# Designing a minibinder along the edge of a β-sheet

The surface covered by this binder centers on an exposed β-strand, with neighboring strands on one side and the target's C-terminal tail on the other. The target is a DUF3558 domain-containing protein from an Acidimicrobiia bacterium, and the binder has 94 residues.

Target sequence: MKRAVALLLLTASACSSTNGLNIYESSGLDEAVSLEIVVDGEDGSQQWMTVSEDGQVQGLAELLDESLAEVDADDCASTVTVKFYSSDASNQQLEVGCDRIRLARAAGEPTYAAPEFAAAIREMVSDLPSP

Starting binder: MELEAKVVGDYVLARLVLEPEDVGEDDAYLIITNLDADGKEIPPPSPPIYLSPENAPGKKWFFVTPPKDIAAVRAEVRESPGSPALLERTVPVQ

Computed backbone of the complex, before any changes:
Amino acid sequence: MKRAVALLLLTASACSSTNGLNIYESSGLDEAVSLEIVVDGEDGSQQWMTVSEDGQVQGLAELLDESLAEVDADDCASTVTVKFYSSDASNQQLEVGCDRIRLARAAGEPTYAAPEFAAAIREMVSDLPSP
Amino acid sequence: MELEAKVVGDYVLARLVLEPEDVGEDDAYLIITNLDADGKEIPPPSPPIYLSPENAPGKKWFFVTPPKDIAAVRAEVRESPGSPALLERTVPVQ
Repeated sequence: MKRAVALLLLTASACSSTNGLNIYESSGLDEAVSLEIVVDGEDGSQQWMTVSEDGQVQGLAELLDESLAEVDADDCASTVTVKFYSSDASNQQLEVGCDRIRLARAAGEPTYAAPEFAAAIREMVSDLPSP
Repeated sequence: MELEAKVVGDYVLARLVLEPEDVGEDDAYLIITNLDADGKEIPPPSPPIYLSPENAPGKKWFFVTPPKDIAAVRAEVRESPGSPALLERTVPVQ
């Protein structure tokens, strides 16, 4: 009760041009059962990593379960995409920058600050086997 | 189509290269499925991956999956995501 009231007050007061979005809720990521991390290589190759362990999938998704502040796109090339899948194979795609993400459903979608999520994804990418 | 699958560290790594004749001139989709020792599909398959006729030939694809009793990897090229495979190949994990 105490923290829920404080969080609601913080999220309800969007005063500047900043528009917060809870991507966990708006994209239904609580229903995600797997995800794929897609890494584009400089040579045009593509690496696809599957994550299907329930605790890991939801642990990653829950890093997006807060009001994420809208931010400018960064110069960190968007070579990493995360696709969350529900049980009916529908998916939500996120382009992952250095410390921010963008929903990859249409041109012009805003970028959101998500430093913990981006760091977790990039750590997993750093552990991928060399092709 | 060239398809190989092997264990690398804690992962199954599948490498795929499609030749121009594997893709054709129209839109196509790639589906990757992992199989167990009995040849049963280990869900879920990959989502349908769009194959651009201009960009897909010669592209190197790497599929990385934690080992979950994966004995083989199947690659399918389909005219549409729900269509039967136009081309498929299955290789054992080595």

Every structure and outcome here is a prediction, untested by experiment. Each design is compared with the template, meaning the best design so far. Mutations are always in the binder, whose residues 60 to 64 pair backbone to backbone with target residues 46 to 50.

## The pairing strand and its neighbors

Binder Phe63 rests against the target's Trp48, so what happens with Phe63Ile? The mutation is predicted to be severely damaging, and no reliable complex emerges. A short, branched side chain probably cannot cover the indole as a flat ring does.

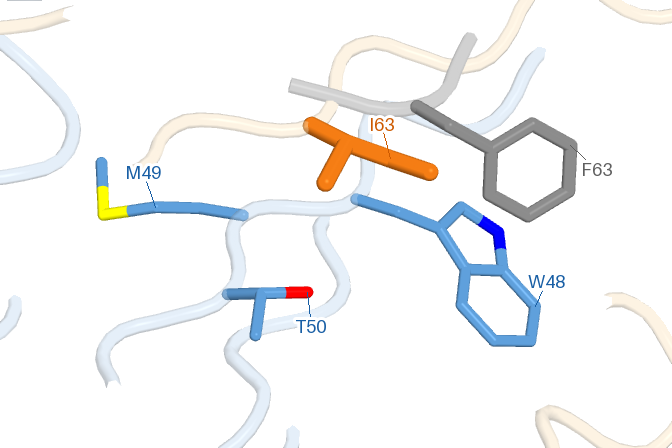
Phe63Ile beside target Trp48, Met49 and Thr50, with the old side chain gray, the new one orange and target residues blue. Throughout, dashed lines are the polar contacts of just the one model drawn; the text goes by what most predictions agree on, which may be fewer bonds.

What about Tyr11Phe, Phe62Trp and Val64Ile together? On the target, the old residues touch Met49 and Pro129 (from binder position 11), Ser45, Gln47 and Pro131 (from 62), and Gln47, Met49, Leu128 and Pro129 (from 64). Computed binding goes down sharply, leaving no dependable pose. Larger side chains may crowd the paired strands, but no single mutation can be blamed.

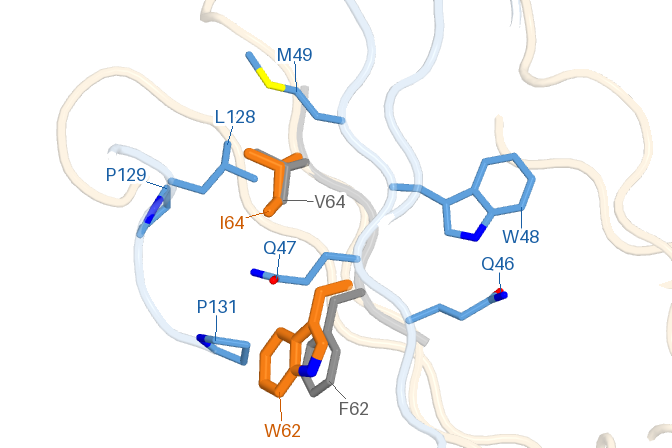
Val64Ile and Phe62Trp with target Gln46 to Met49, Leu128, Pro129 and Pro131.

Binder Val8 lies on target Pro129, while Pro66 and Lys68 just graze target Thr50 and Ser52. How do Val8Ile, Pro66Thr and Lys68Tyr fare? The calculation strongly disfavors them. With no trustworthy placement of the binder, the cause stays open.

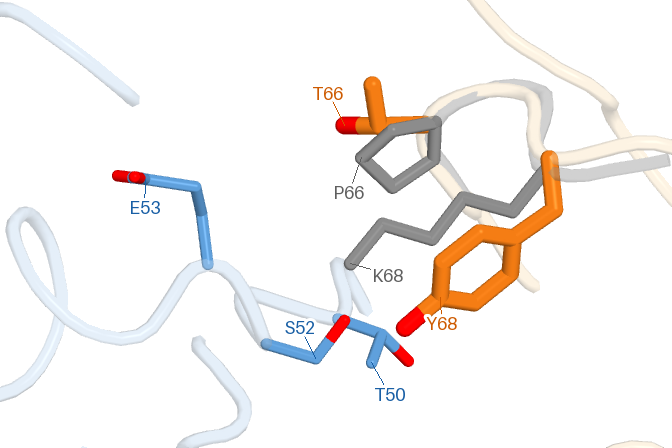
Pro66Thr and Lys68Tyr, laid onto the earlier design's pose, near target Thr50, Ser52 and Glu53.

## The loop facing target Glu36

Binder Ser46 hardly reaches target Glu36, so what does Ser46His do? It is predicted to be tolerated, with no real change, and is not kept. Histidine forms a hydrogen bond to Glu36, but an exposed bond may do little more than replace one to water.

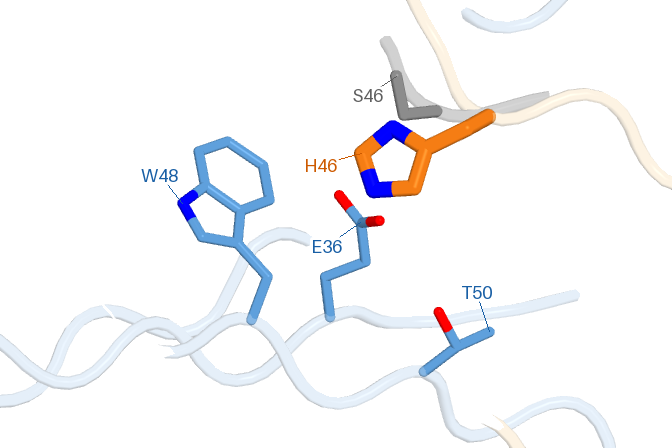
Ser46His with target Glu36, Trp48 and Thr50.

And Ser46Arg, combined with Tyr11Phe at the contact with target Met49 and Pro129? Predicted affinity is higher, and this becomes the template. Arg46 makes a salt bridge with target Glu36 and a hydrogen bond to target Thr50, while Phe11 keeps both partners and binder Pro47 loses touch with Glu36. Charge pairing is a plausible reason, though shedding a hydroxyl beside nonpolar residues could also help.

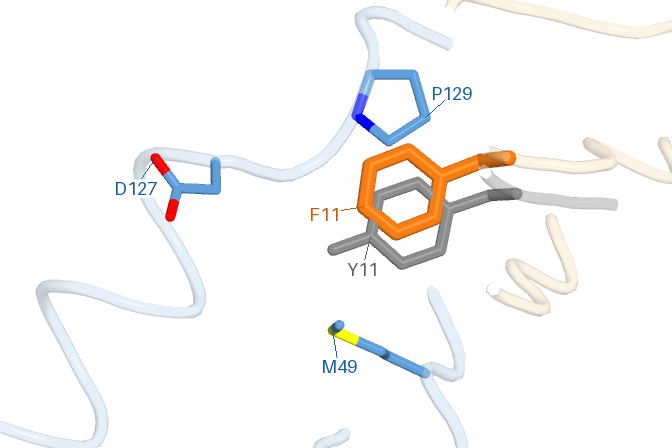
Tyr11Phe with target Met49, Asp127 and Pro129.

## The target's tail and central strand

Binder Leu13 only brushes target Ser130. What comes of Leu13Gln? The mutation is computed to be favorable and joins the template. Gln13 hydrogen-bonds to the backbone of Ser130, suggesting that an amide suits this polar edge better than a hydrocarbon.

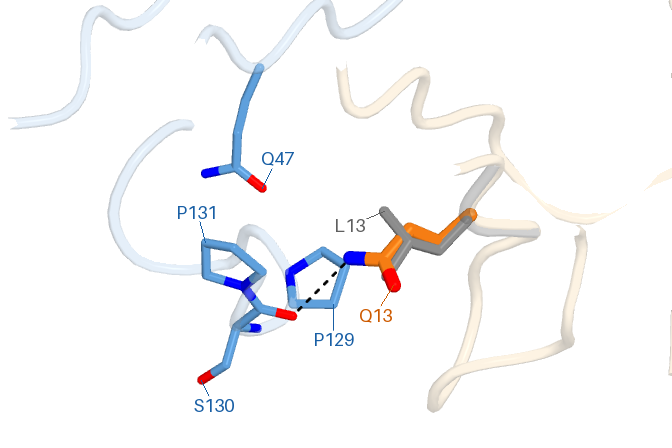
Leu13Gln with target Gln47, Pro129, Ser130 and Pro131.

How does Phe62Lys compare, replacing the ring that sits on target Gln47 and Pro131? Predicted affinity is far lower. Lysine keeps those contacts and adds hydrogen bonds to target Gln47 and the Ser130 backbone. However, binder Gln13 loses its bond, Trp61 leaves target Trp48, and Val64 trades target Met49 for Gln47. The new bonds apparently cannot repay the lost ring and disturbed packing.

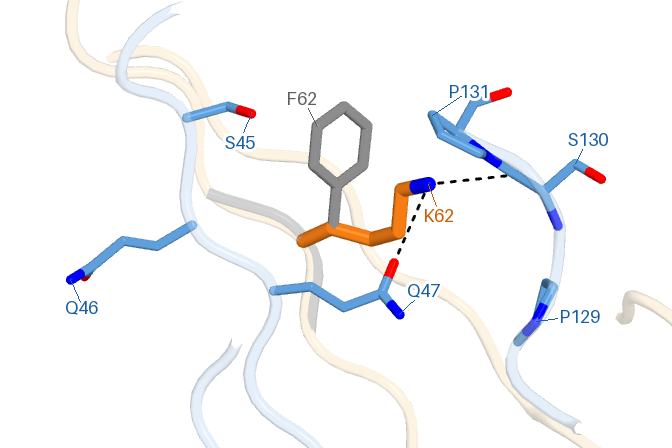
Phe62Lys with target Ser45 to Gln47 and Pro129 to Pro131.

Back at target Trp48, what does Phe63Met do? Computed binding goes down. Methionine still touches the indole, but binder Val64 loses target Met49. As with isoleucine, being hydrophobic seems insufficient, and the ring's shape probably matters.

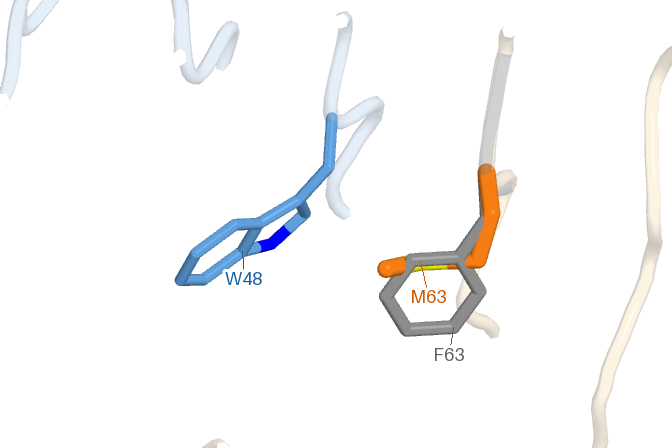
Phe63Met against target Trp48.

What follows from Val23Leu, Pro44Ala and Val64Phe? Binder Val23 has no lasting target contact, Pro44 touches target Ser52, and Val64 meets target Met49, Leu128 and Pro129. The set is computed to be highly unfavorable. The binder shifts, Leu23 and Ala44 make no steady contact, and Phe64 loses its backbone bonds, merely skimming target Thr50. Altered strand pairing likely explains the loss, though its trigger is unclear.

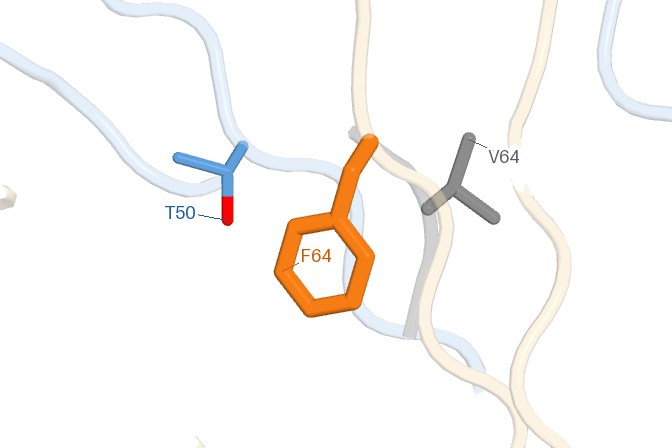
Val64Phe near target Thr50, with the old binder laid onto the new pose.

Binder Tyr29 has no steady target partner, Val64 occupies that same nonpolar patch, and Pro66 grazes target Thr50. What of Tyr29Trp, Val64Arg and Pro66Phe? They are predicted to be very damaging. Arg64 hydrogen-bonds to target Gln47 and the Pro129 backbone, but both it and binder Phe11 leave target Met49, and Gln13 loses its bond. Trp29 and Phe66 gain no contacts. A charge in a greasy site is one suspect among the three.

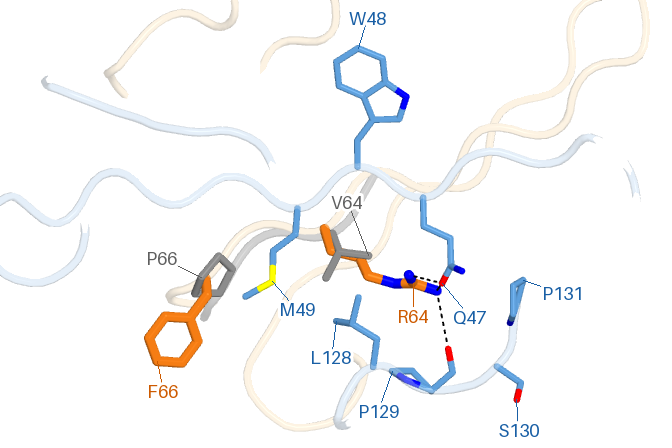
Val64Arg and Pro66Phe with target Gln47 to Met49 and Leu128 to Pro131.

What does Val64Phe do alone at target Met49, Leu128 and Pro129? Predicted affinity is essentially unchanged, and the template stays. Phe64 preserves the backbone bonds and swaps target Met49 for Gln47, while binder Gln13 loses its bond. The site seems to accept a ring, so this mutation alone does not explain the earlier shift.

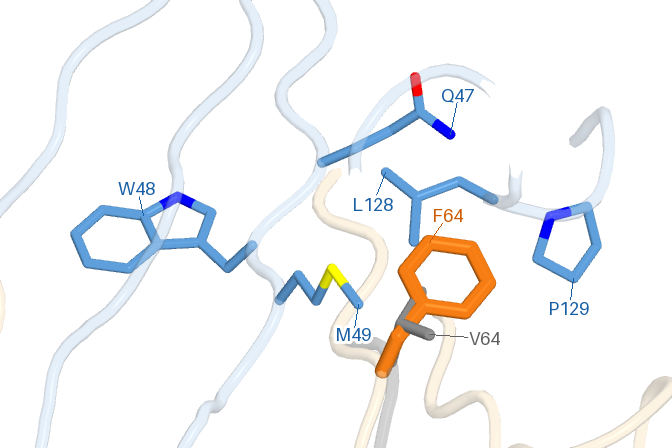
Val64Phe with target Gln47 to Met49, Leu128 and Pro129.

And if Val64Phe accompanies Phe63Met, at target Trp48, and Pro47Leu, which replaces a proline lying on target Tyr85? Computed binding goes down steeply, and no credible pose remains. Methionine was already disfavored alone, and freeing the loop from proline's constraint may add to the cost.

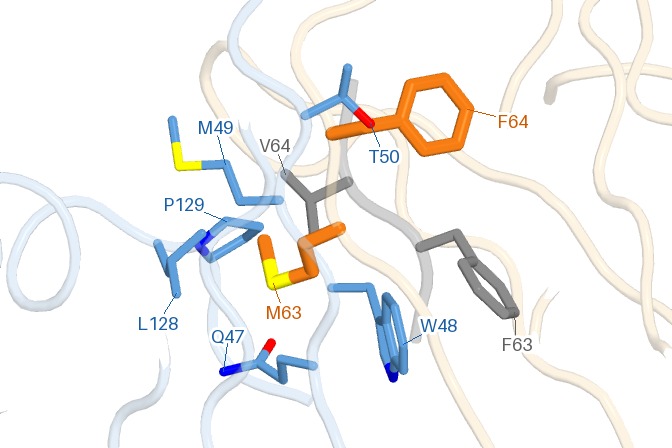
Val64Phe and Phe63Met, laid onto the earlier design's pose, with target Gln47 to Thr50, Leu128 and Pro129.

## The face around target Tyr85 and Trp48

Binder Pro44 touches target Ser52, whereas Tyr50 and Ile70 have no steady target contacts. How do Pro44Ala, Tyr50Leu and Ile70Val fare? The calculation favors them, and all three enter the template. None of the new residues holds a contact, but binder Pro45 now lies on target Ser34 and Tyr85, and Arg46 packs against target Glu36 while giving up Thr50. The loop may settle better, though credit cannot be divided.

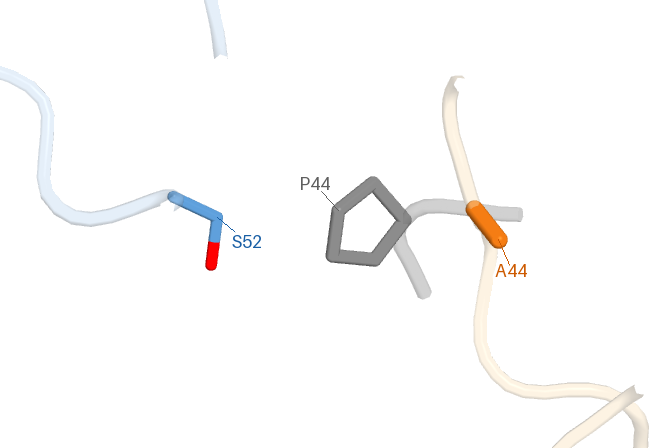
Pro44Ala near target Ser52.

Binder Ile49 also leans on target Trp48, so what does Ile49Tyr bring? It is predicted to be strongly damaging. Tyrosine keeps Trp48 and hydrogen-bonds to target Glu36, but the Arg46 salt bridge disappears, as does binder Pro45's contact with target Tyr85. The larger residue seems to displace a more valuable partner.

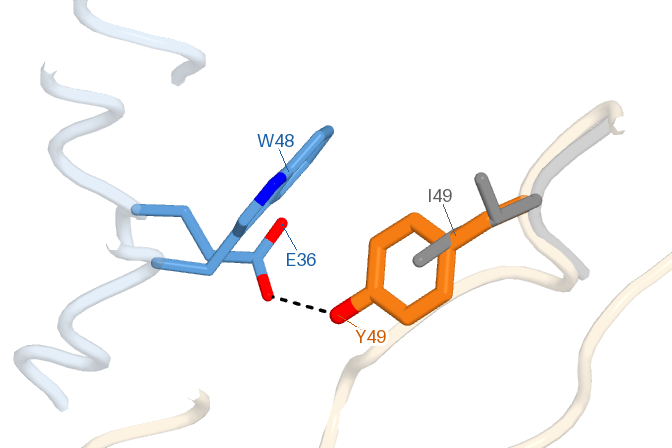
Ile49Tyr with target Glu36 and Trp48.

## The rim from target Gln46 to the tail

Binder Lys59 hydrogen-bonds to target Gln46, Phe62 covers target Gln47 and Pro131, and Phe63 meets target Trp48. What happens with Lys59Gln, Phe62Arg and Phe63Tyr? Predicted affinity is much lower, and the binder cannot be placed with confidence. A positive charge at 62 echoes the lysine result, but the other mutations may contribute.

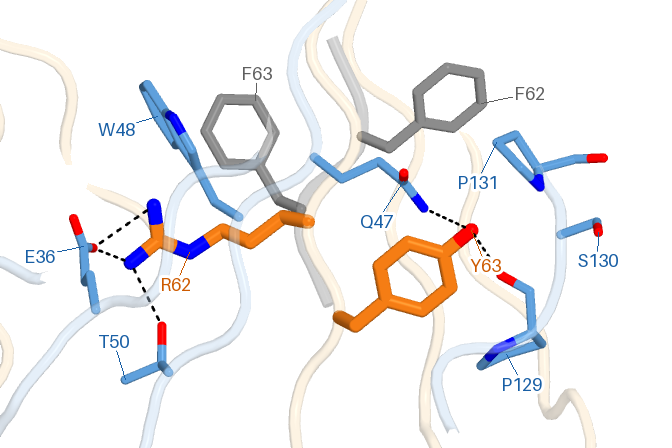
Phe62Arg and Phe63Tyr with target Glu36, Gln47, Trp48, Thr50 and Pro129 to Pro131.

What does Gln13Leu do in this template, where the glutamine bonds to the backbone of target Ser130? It is computed to be unfavorable. Leucine barely reaches Ser130, and new contacts from binder Phe62 to target Ser45 and binder Thr65 to target Thr50 apparently fail to compensate. Both directions of this swap thus favor glutamine.

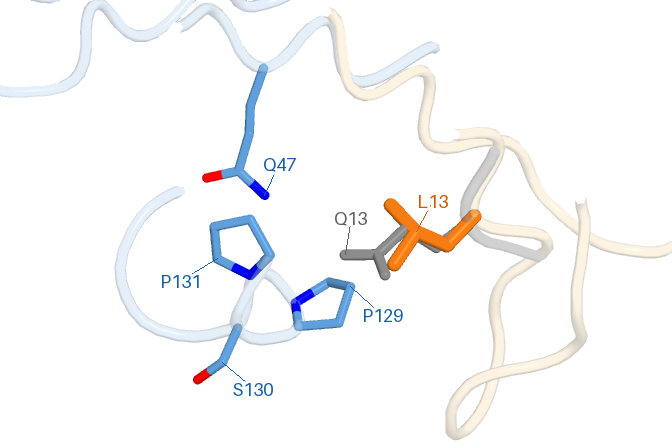
Gln13Leu with target Gln47, Pro129, Ser130 and Pro131.

How about Gln13His, Lys59Asn and Lys60Arg, when Gln13 bonds to target Ser130, Lys59 to target Gln46, and Lys60 to that residue's backbone? The calculation heavily disfavors the combination. Arg60 keeps the backbone bond and gains a salt bridge with target Asp43, His13 lies on target Pro129 and Pro131, and Asn59 only grazes target Gly44. The two lost hydrogen bonds may matter, but the contacts hardly explain so large a fall.

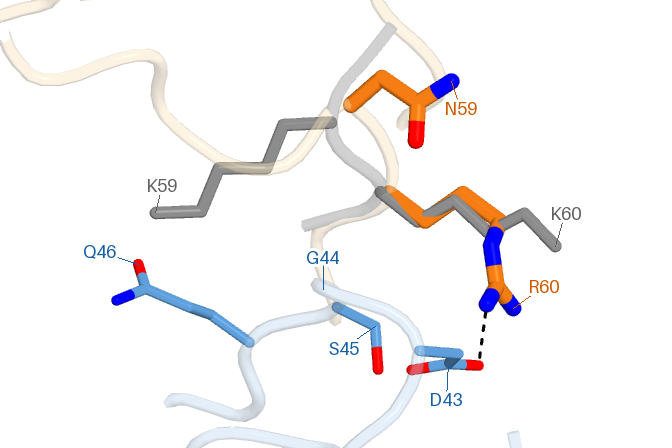
Lys60Arg and Lys59Asn with target Asp43 to Gln46.

What results when Gln13Gly removes the side chain bonded to target Ser130 and Val64Leu alters the contact with target Met49, Leu128 and Pro129? The pair is predicted to be tolerated, with no clear gain, and is not kept. Gly13 has no steady contact, and Leu64 exchanges target Leu128 for Gln47. Binder Pro66 gains target Thr50, while Pro45 loses target Ser34 and Lys59 loses its hydrogen bond. Gln13's bond therefore looks dispensable in some settings.

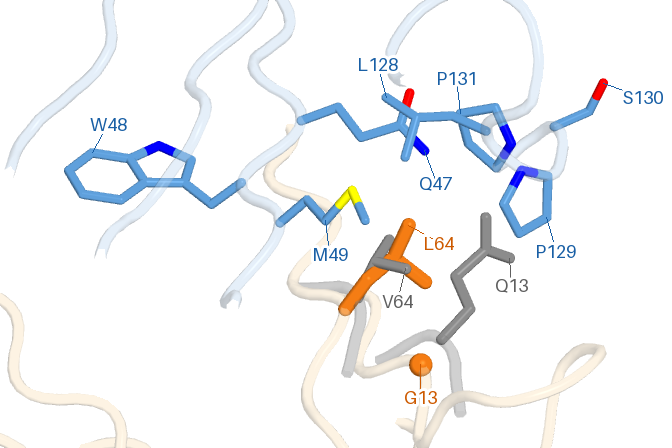
Val64Leu and Gln13Gly with target Gln47 to Met49 and Leu128 to Pro131.

## What this target wants

The best design carries Tyr11Phe, Leu13Gln, Pro44Ala, Ser46Arg, Tyr50Leu and Ile70Val. Its interface is modelled with confidence, and its predicted affinity is far higher than at the start.

Final binder: MELEAKVVGDFVQARLVLEPEDVGEDDAYLIITNLDADGKEIPAPRPPILLSPENAPGKKWFFVTPPKDVAAVRAEVRESPGSPALLERTVPVQ

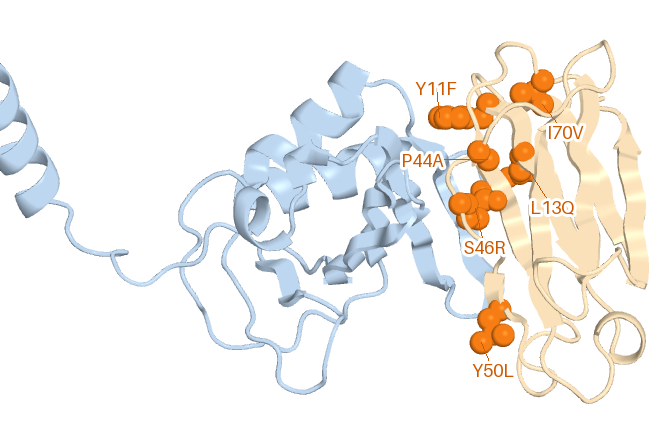
The final complex, with the target pale blue, the binder pale orange and side chains that differ from the start as orange spheres.

The predictions favor a binder strand whose residues 60, 62 and 64 pair with the backbone of target Gln46, Trp48 and Thr50. On one face, binder Ile49, Trp61 and Phe63 pack on target Trp48. On the other, binder Phe62 covers target Gln47 and Pro131, while Val8, Phe11 and a nonpolar residue at 64 meet the patch formed by target Met49, Leu128 and Pro129. Phenylalanine is preferred at 62 and 63, whereas 64 allows some variation in size.

Around this core, the favored design pairs binder Arg46 with target Glu36, rests Pro45 and Pro47 on target Tyr85, bonds Lys59 to target Gln46, and uses glutamine rather than leucine at 13. The calculations argue against lysine at 62, isoleucine or methionine at 63, tyrosine at 49, and possibly a charge at 64. More generally, they discourage adding polar contacts at the expense of existing packing or the salt bridge to target Glu36.